# Designing a minibinder for a two-component response regulator from Erythrobacteraceae

Target sequence: MKPRILLLEDEPLILMDLELSAEDLGCEPVLATRVDDALDVLEKDHDIAVAVLDFTLPENCNCIPVARELERRAVPYLLHSGDLDRLREAIRSLDAPIIPKPANGRTVIERAIGLIQREPQPT

Starting binder sequence: HERRRRFSREFRAFIRELMRSKDPKVRKLLRELVRIAYRFKELLRRGGSEEEIEEVRREFREVFRELRKLVGISAEDVERFFEAFVNYLRQ

Here is the predicted structure of the unmutated complex.
């Protein structure tokens, strides 16, 4: 079963790159372009294995509500963000890996796959 | 500027609909579009010559012309979406 990866990104070029890279790397991409869409996915889909979140979204929205929901579900995620100098403090509050934009989609997806838990439960 | 925002929304919706296609020919063209788009943004950032920019524009037109054959949209719609894509890349 392919790991399901939530991709929250509103920029079409970046989202296409991420989606195609996820498919190439053996994931099943689940796409969202708005915070509300991502939250709806998480409410309905309990099999999301990892997420890639664009921090800054249109209409002065950010990904924090989605990050908090992922944390409640113990689903790992990474941030894929531009404008890091302005947003540094807010991004650090999330304590998640950060990949600065620009980055190619394959690199981003490889990092996300690496976050999926692989270790057996310790004795 | 309202007209630009409406057209941008229509273009984004078109791209999202193409991304739902499972046709291998469409998916191959989308990969080509991503590759060409990143080359174009890089060229614009570094200040490419008019000839270099025009070569990339021809590549975009070719991809959209092939998409037209596969998804059956009008030639006028292809030109509209090509212009929207170029404007999007200049942002």
């Amino acid at each position: 079963m392919k790991p399901r990866i939530l991709l929250l990104e509103d920029e079409p070029l970046i989202l296409m790159d991420l989606e195609l890279s996820a498919e190439d790397l053996g994931c099943e991409p689940v796409l969202a372009t708005r915070v509300d869409d991502a939250l709806d996915v998480l409410e309905k889909d309990h099999d999301i294995a990892v997420a890639v979140l664009d921090f800054t979204l249109p209409e002065n929205c950010n990904c924090i509500p989605v990050a908090r929901e992922l944390e409640r579900r113990a689903v790992p995620y990474l941030l894929h963000s531009g404008d890091l100098d302005r947003l540094r403090e807010a991004i650090r509050s999330l304590d998640a890996p950060i990949i600065p934009k620009p980055a190619n989609g394959r690199t981003v997806i490889e990092r996300a796959i690496g976050l999926i838990q692989r270790e057996p439960q310790p004795t | 500027h309202e007209r630009r925002r409406r057209f941008s929304r229509e273009f984004r919706a078109f791209i999202r609909e193409l991304m739902r296609s499972k046709d291998p020919k469409v998916r191959k063209l989308l990969r080509e579009l991503v590759r060409i788009a990143y080359r174009f943004k890089e060229l614009l950032r570094r200040g490419g010559s008019e000839e270099e920019i025009e070569e990339v524009r021809r590549e975009f037109r070719e991809v959209f012309r092939e998409l037209r054959k596969l998804v059956g949209i009008s030639a006028e719609d292809v030109e509209r979406f090509f212009e929207a894509f170029v404007n999007y890349l200049r942002q």

All structures and binding outcomes here are computer predictions, not laboratory measurements.

## 1. I15N

Binder I15, in helix 1, rests against target M16, so what does a polar side chain do here? Computed binding stays about level. N15 still touches M16 and adds a hydrogen bond to target E19, perhaps offsetting the loss of hydrophobic surface.

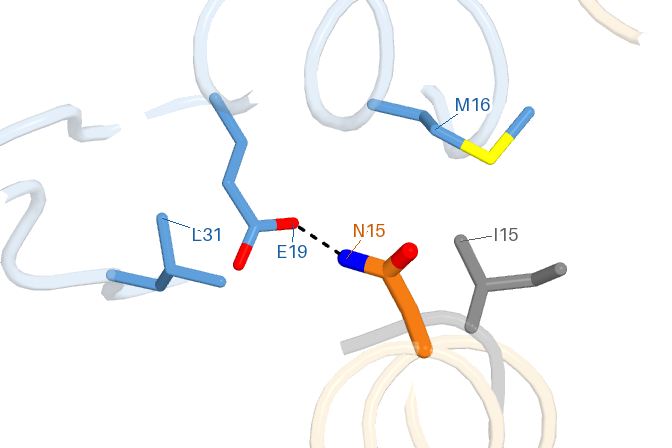
I15N beside target M16, E19 and L31, with the old binder laid onto the new pose (old side chain gray, new orange, target blue). Throughout, dashed lines are the polar contacts of just the one model drawn; some don't hold up in repeat predictions, and the text doesn't count them.

## 2. Y38D

What happens when aspartate replaces binder Y38, a helix 2 residue that contacts target L13 and hydrogen-bonds to D17? The mutant is predicted to bind more weakly. No reliable pose emerges, but losing the ring and placing a negative charge near D17 are plausible causes.

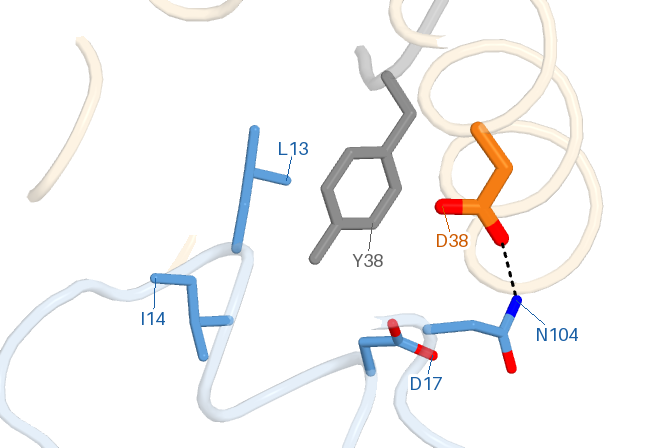
Y38D with target L13, I14 and D17.

## 3. M19R + R27G + Y38H

Binder M19 touches target L15, M16 and E19, binder R27 forms salt bridges with E19 and E23, and binder Y38 meets L13 and D17. How does replacing them together fare? It is computed to be unfavorable. The pose is uncertain, and no single change can be blamed.

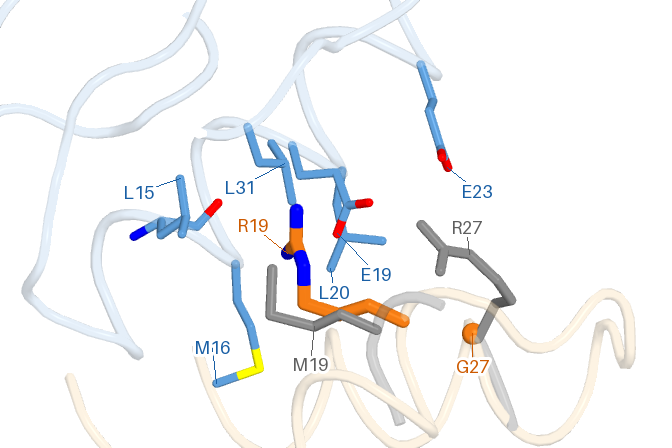
M19R + R27G laid onto the earlier design's pose, near target M16, E19 and E23.

## 4. R4E + R16I

Neither of these helix 1 arginines holds a steady target contact, so does changing them matter? Computed binding goes up sharply, and this mutant becomes the baseline.

Binder E4 remains unengaged, while I16 grazes target L15 and T33. Elsewhere, binder L33 and F85 now meet target M16, and binder R31 pairs with E23. The binder may sit more snugly, though neither change is tested alone.

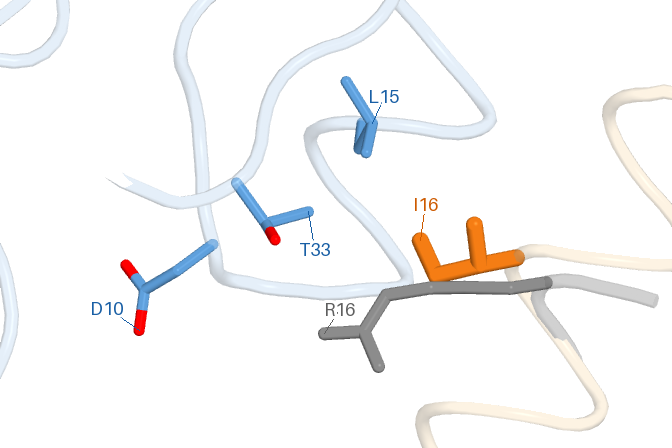
R16I with target D10, L15 and T33.

## 5. A37G

What follows from removing the methyl group of binder A37, which leans on target L13 from helix 2? The change is predicted to strengthen binding and joins the baseline.

G37 only brushes L13. Binder I15 gains target P12, while binder L30 loses L20 and binder R31 loses E23. Extra room may let the helices settle differently, but the contacts offer no clear explanation.

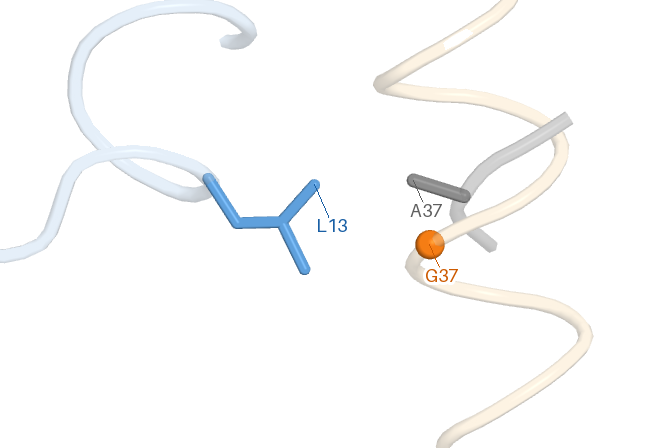
A37G beside target L13.

## 6. R6P + L33Y

Binder R6 has no lasting target contact, and binder L33 lies against target M16. What do proline and tyrosine bring? Computed binding goes down steeply.

Y33 reaches target L13 as well as M16, but binder F85 loses M16 and binder Y88 loses P12 and its hydrogen bond to the L13 backbone. The larger ring may displace helix 4, or proline may distort helix 1.

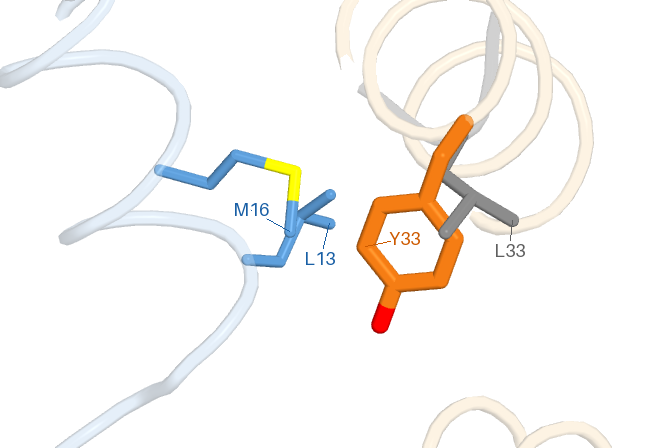
L33Y with target L13 and M16.

## 7. Y38F + F85L + Y88W

Binder Y38 engages target L13 and D17, while in helix 4, F85 touches M16 and Y88 holds P12 and L13. Can other hydrophobic residues stand in? The mutant underperforms badly in silico.

Binder F38 touches D17 without a hydrogen bond, L85 has no steady partner, and W88 meets only target E11. Poorer coverage of the target's hydrophobic patch probably contributes.

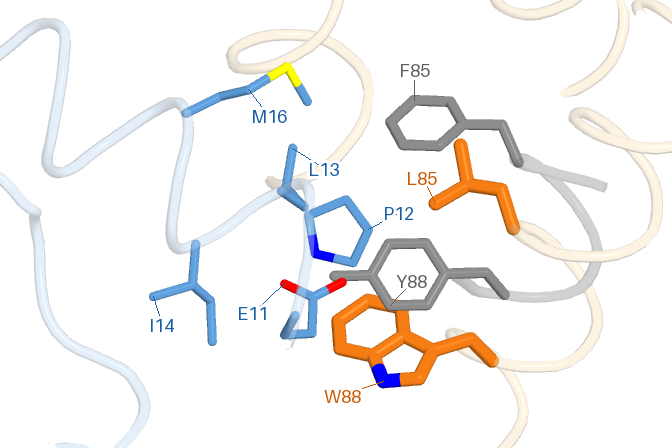
Y88W + F85L near target E11, P12, L13 and M16.

## 8. V34L

Binder V34, in helix 2, nestles among target L13, M16 and D17, so what does a larger side chain do? It is predicted to weaken binding. L34 keeps those neighbors, but binder I15 and F85 both lose M16, suggesting that the added bulk pushes them away.

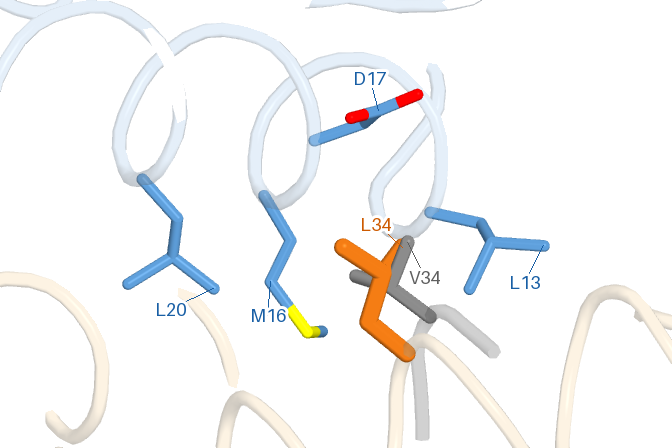
V34L among target L13, M16, D17 and L20.

## 9. I15L + Y38W + F85Y

Binder I15 touches target P12 and M16, binder Y38 meets L13 and D17, and binder F85 touches M16. How do related side chains compare? Predicted binding is essentially unchanged.

Binder L15 keeps only P12, and Y85 stays on M16. W38 contacts target L13 and I14 and still hydrogen-bonds to D17, so tryptophan seems able to do tyrosine's job.

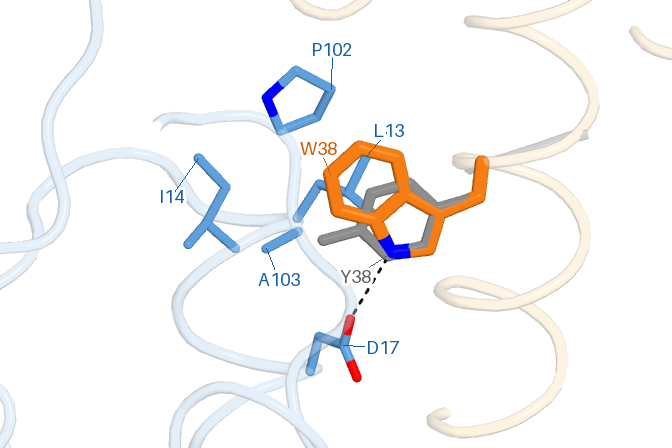
Y38W with target L13, I14 and D17.

## 10. R9E

What does reversing the charge of binder R9, a helix 1 residue without a steady target partner, achieve? The change is computed to be neutral. Binder K41 picks up target L13, but E9 stays out of contact, which probably explains the tolerance.

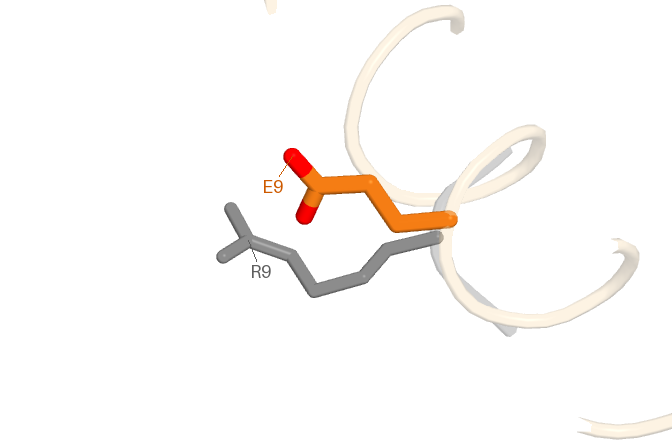
R9E, with no target residue close enough to draw.

## 11. Y38L

Can leucine take over from binder Y38 against target L13 and D17? The mutant is predicted to bind much more weakly. L38 retains L13 but loses D17, and binder I15 slips off target P12. Hydrophobicity alone appears insufficient here, as leucine lacks both the reach and a hydrogen-bond donor.

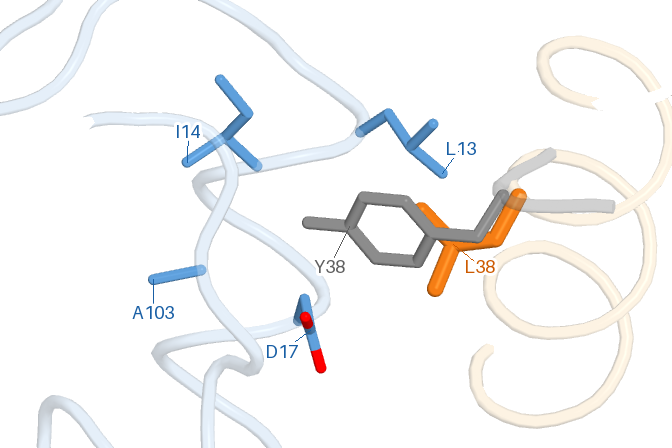
Y38L with target L13, I14 and D17.

## 12. R27H + G37Q + F85L

Binder R27 pairs with target E19 and E23, binder G37 skims L13, and binder F85 rests on M16. What comes of changing them together? The combination is computed to be strongly unfavorable. Without a dependable pose, lost charge pairing, crowding at position 37 and the missing ring all remain possible reasons.

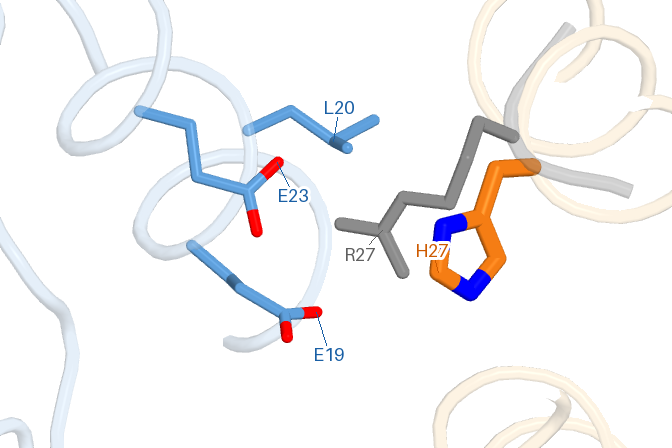
R27H near target E19, L20 and E23.

## 13. I16L + M19V + R27T

Binder I16 grazes target L15 and T33, binder M19 spans L15, M16, E19 and L31, and binder R27 bridges E19 and E23. How do these replacements perform? Computed binding goes down.

Binder L16 settles against target L31 and T33, but V19 misses L15 and T27 merely brushes L20. Binder K22 now pairs with E23, apparently too little to offset the shorter side chains.

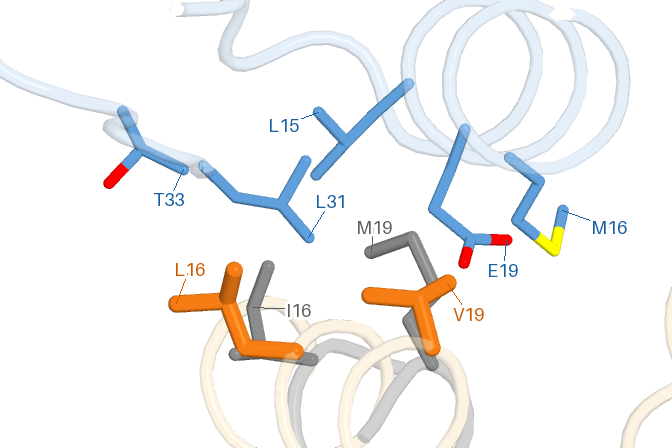
M19V + I16L near target L15, M16, L31 and T33.

## 14. V34N + Y38L

Binder V34 and Y38 share target L13 and D17, and V34 also touches M16. What happens when both change? The pair is predicted to weaken binding greatly.

Binder N34 hydrogen-bonds to D17 and touches L20 but leaves L13 and M16, while L38 hardly reaches D17. Binder I15 and F85 also lose M16. Y38L alone is already costly, so the asparagine's share is unclear.

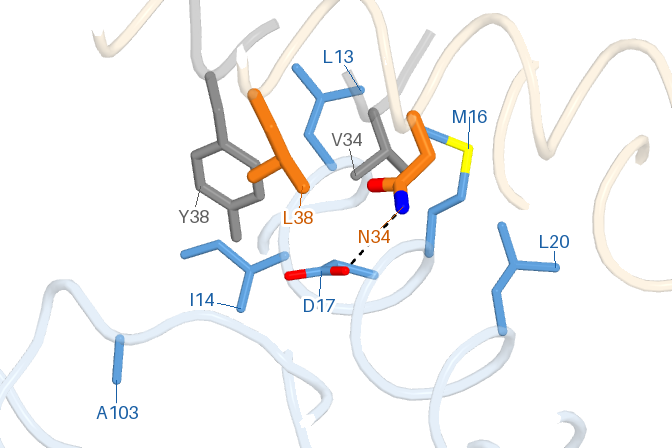
V34N + Y38L near target L13, M16, D17 and L20.

## 15. R12L + F85Y + Y88S

Binder R12 forms a salt bridge with target D10, binder F85 touches M16, and binder Y88 contacts P12 and L13, hydrogen-bonding to the latter's backbone. What does this set do? It outperforms the baseline in silico and replaces it.

Binder L12 and S88 touch target P12, although binder I15 loses it, and Y85 spreads across P12, L13 and M16. Binder K41 gains L13 and a salt bridge with E11. Shrinking residue 88 may make room for the ring at 85, but the credit belongs to the set.

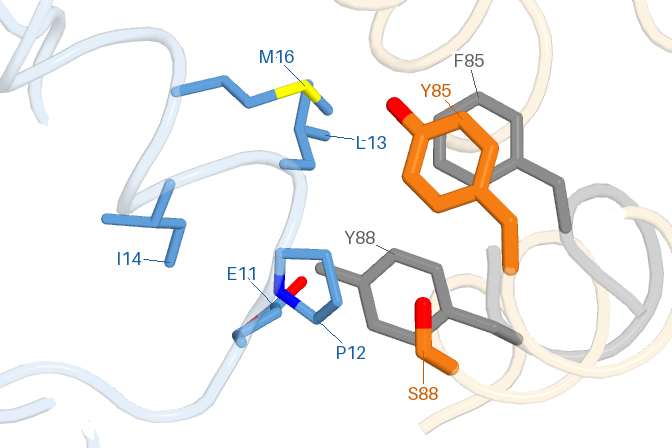
Y88S + F85Y near target P12, L13 and M16.

## 16. L12R + Y38L

With binder L12 on target P12 and binder Y38 on L13 and D17, how do arginine and leucine fare? The mutant is predicted to bind far more weakly.

Binder R12 regains its salt bridge to target D10 and hydrogen-bonds to that residue's backbone, but L38 touches only L13 and binder Y85 loses P12. Losing the D17 interaction is again a likely cause.

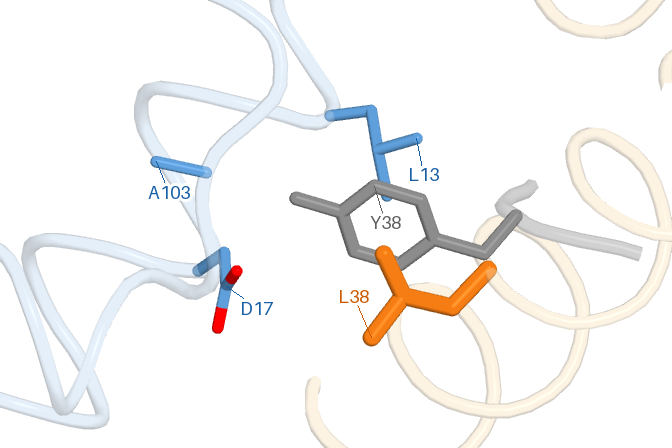
Y38L with target L13 and D17.

## 17. F11R + L12K + L30I

Binder F11 and L12 both lie against target P12, and binder L30 touches L20. What is the effect of replacing them? Computed binding goes down markedly.

Binder R11 finds no steady partner, K12 pairs with target D10, and I30 touches M16 and L20. Uncovering P12 probably costs more than the salt bridge returns.

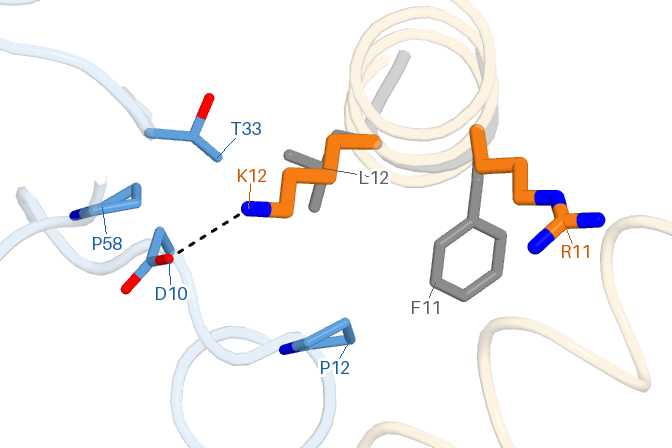
L12K + F11R near target D10 and P12.

## 18. R65E

Binder R65, in helix 3, makes no regular target contact, so does its charge count? The mutant performs much like the baseline in silico. E65 is equally unengaged, as expected for a position away from the interface.

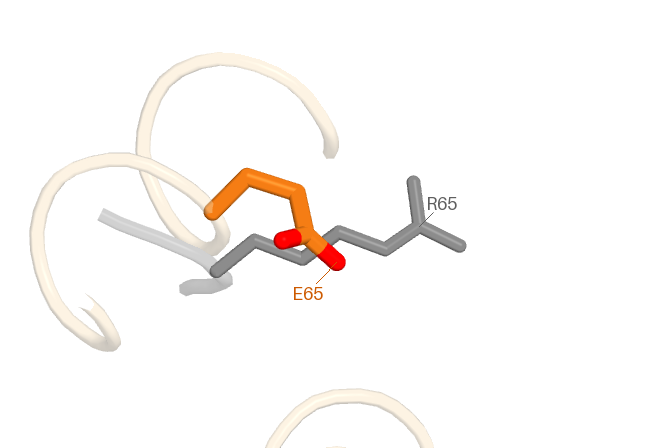
R65E, with no target residue near enough to show.

## 19. E10L + V34T + Y85F

Binder E10 has no steady target contact, binder V34 meets target L13, M16 and D17, and binder Y85 covers P12, L13 and M16. How does this combination compare? It is computed to be unfavorable.

Binder L10 stays unengaged, F85 keeps the same partners, and binder R31 gains target E23. T34 loses M16, hinting that a hydroxyl suits this hydrophobic spot poorly, though the change is not isolated.

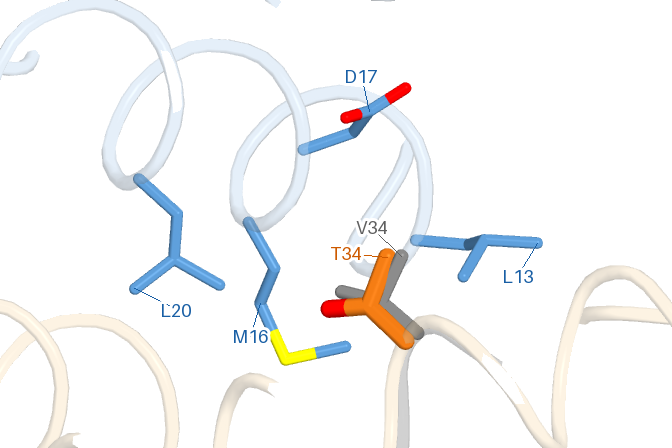
V34T among target L13, M16, D17 and L20.

## What the predictions favor against this target

The best design carries R4E + R12L + R16I + A37G + F85Y + Y88S and is predicted, with a confidently modelled interface, to bind much more tightly than the starting binder.

Final binder sequence: HERERRFSREFLAFIIELMRSKDPKVRKLLRELVRIGYRFKELLRRGGSEEEIEEVRREFREVFRELRKLVGISAEDVERFFEAYVNSLRQ

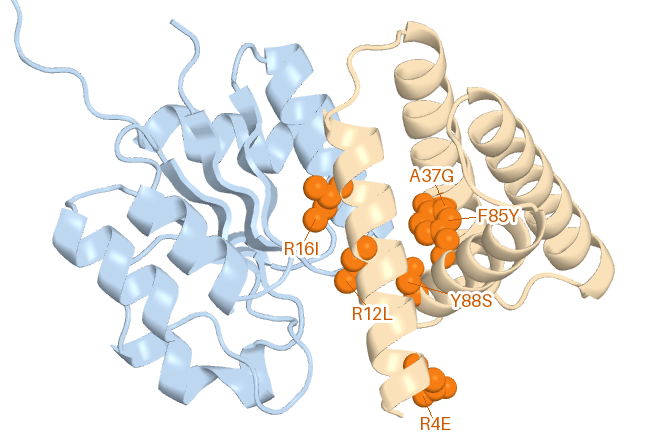
The final complex, with the target pale blue, the binder pale orange and side chains that differ from the start as orange spheres.

The predictions favor covering the target's hydrophobic P12, L13, M16 and L20 with closely fitting side chains. On the binder, that means nonpolar residues at 11, 12, 19, 30 and 33, a compact valine at 34 and glycine at 37. An aromatic ring at 85 works alongside a small serine at 88. Binder position 38 is best served by a ring that can donate a hydrogen bond to target D17: tyrosine, or probably tryptophan.

Around this patch, binder R27, R31 and K41 supply positive partners for target E19, E23, D24 and E11. Binder positions 9, 15 and 65 tolerate the substitutions tried.

The clearest things to avoid are leucine or aspartate at binder position 38 and extra bulk at 34. Evidence from combined changes also argues against charges at 11 and 12, polar residues at 34, leucine at 85 and giving up R27.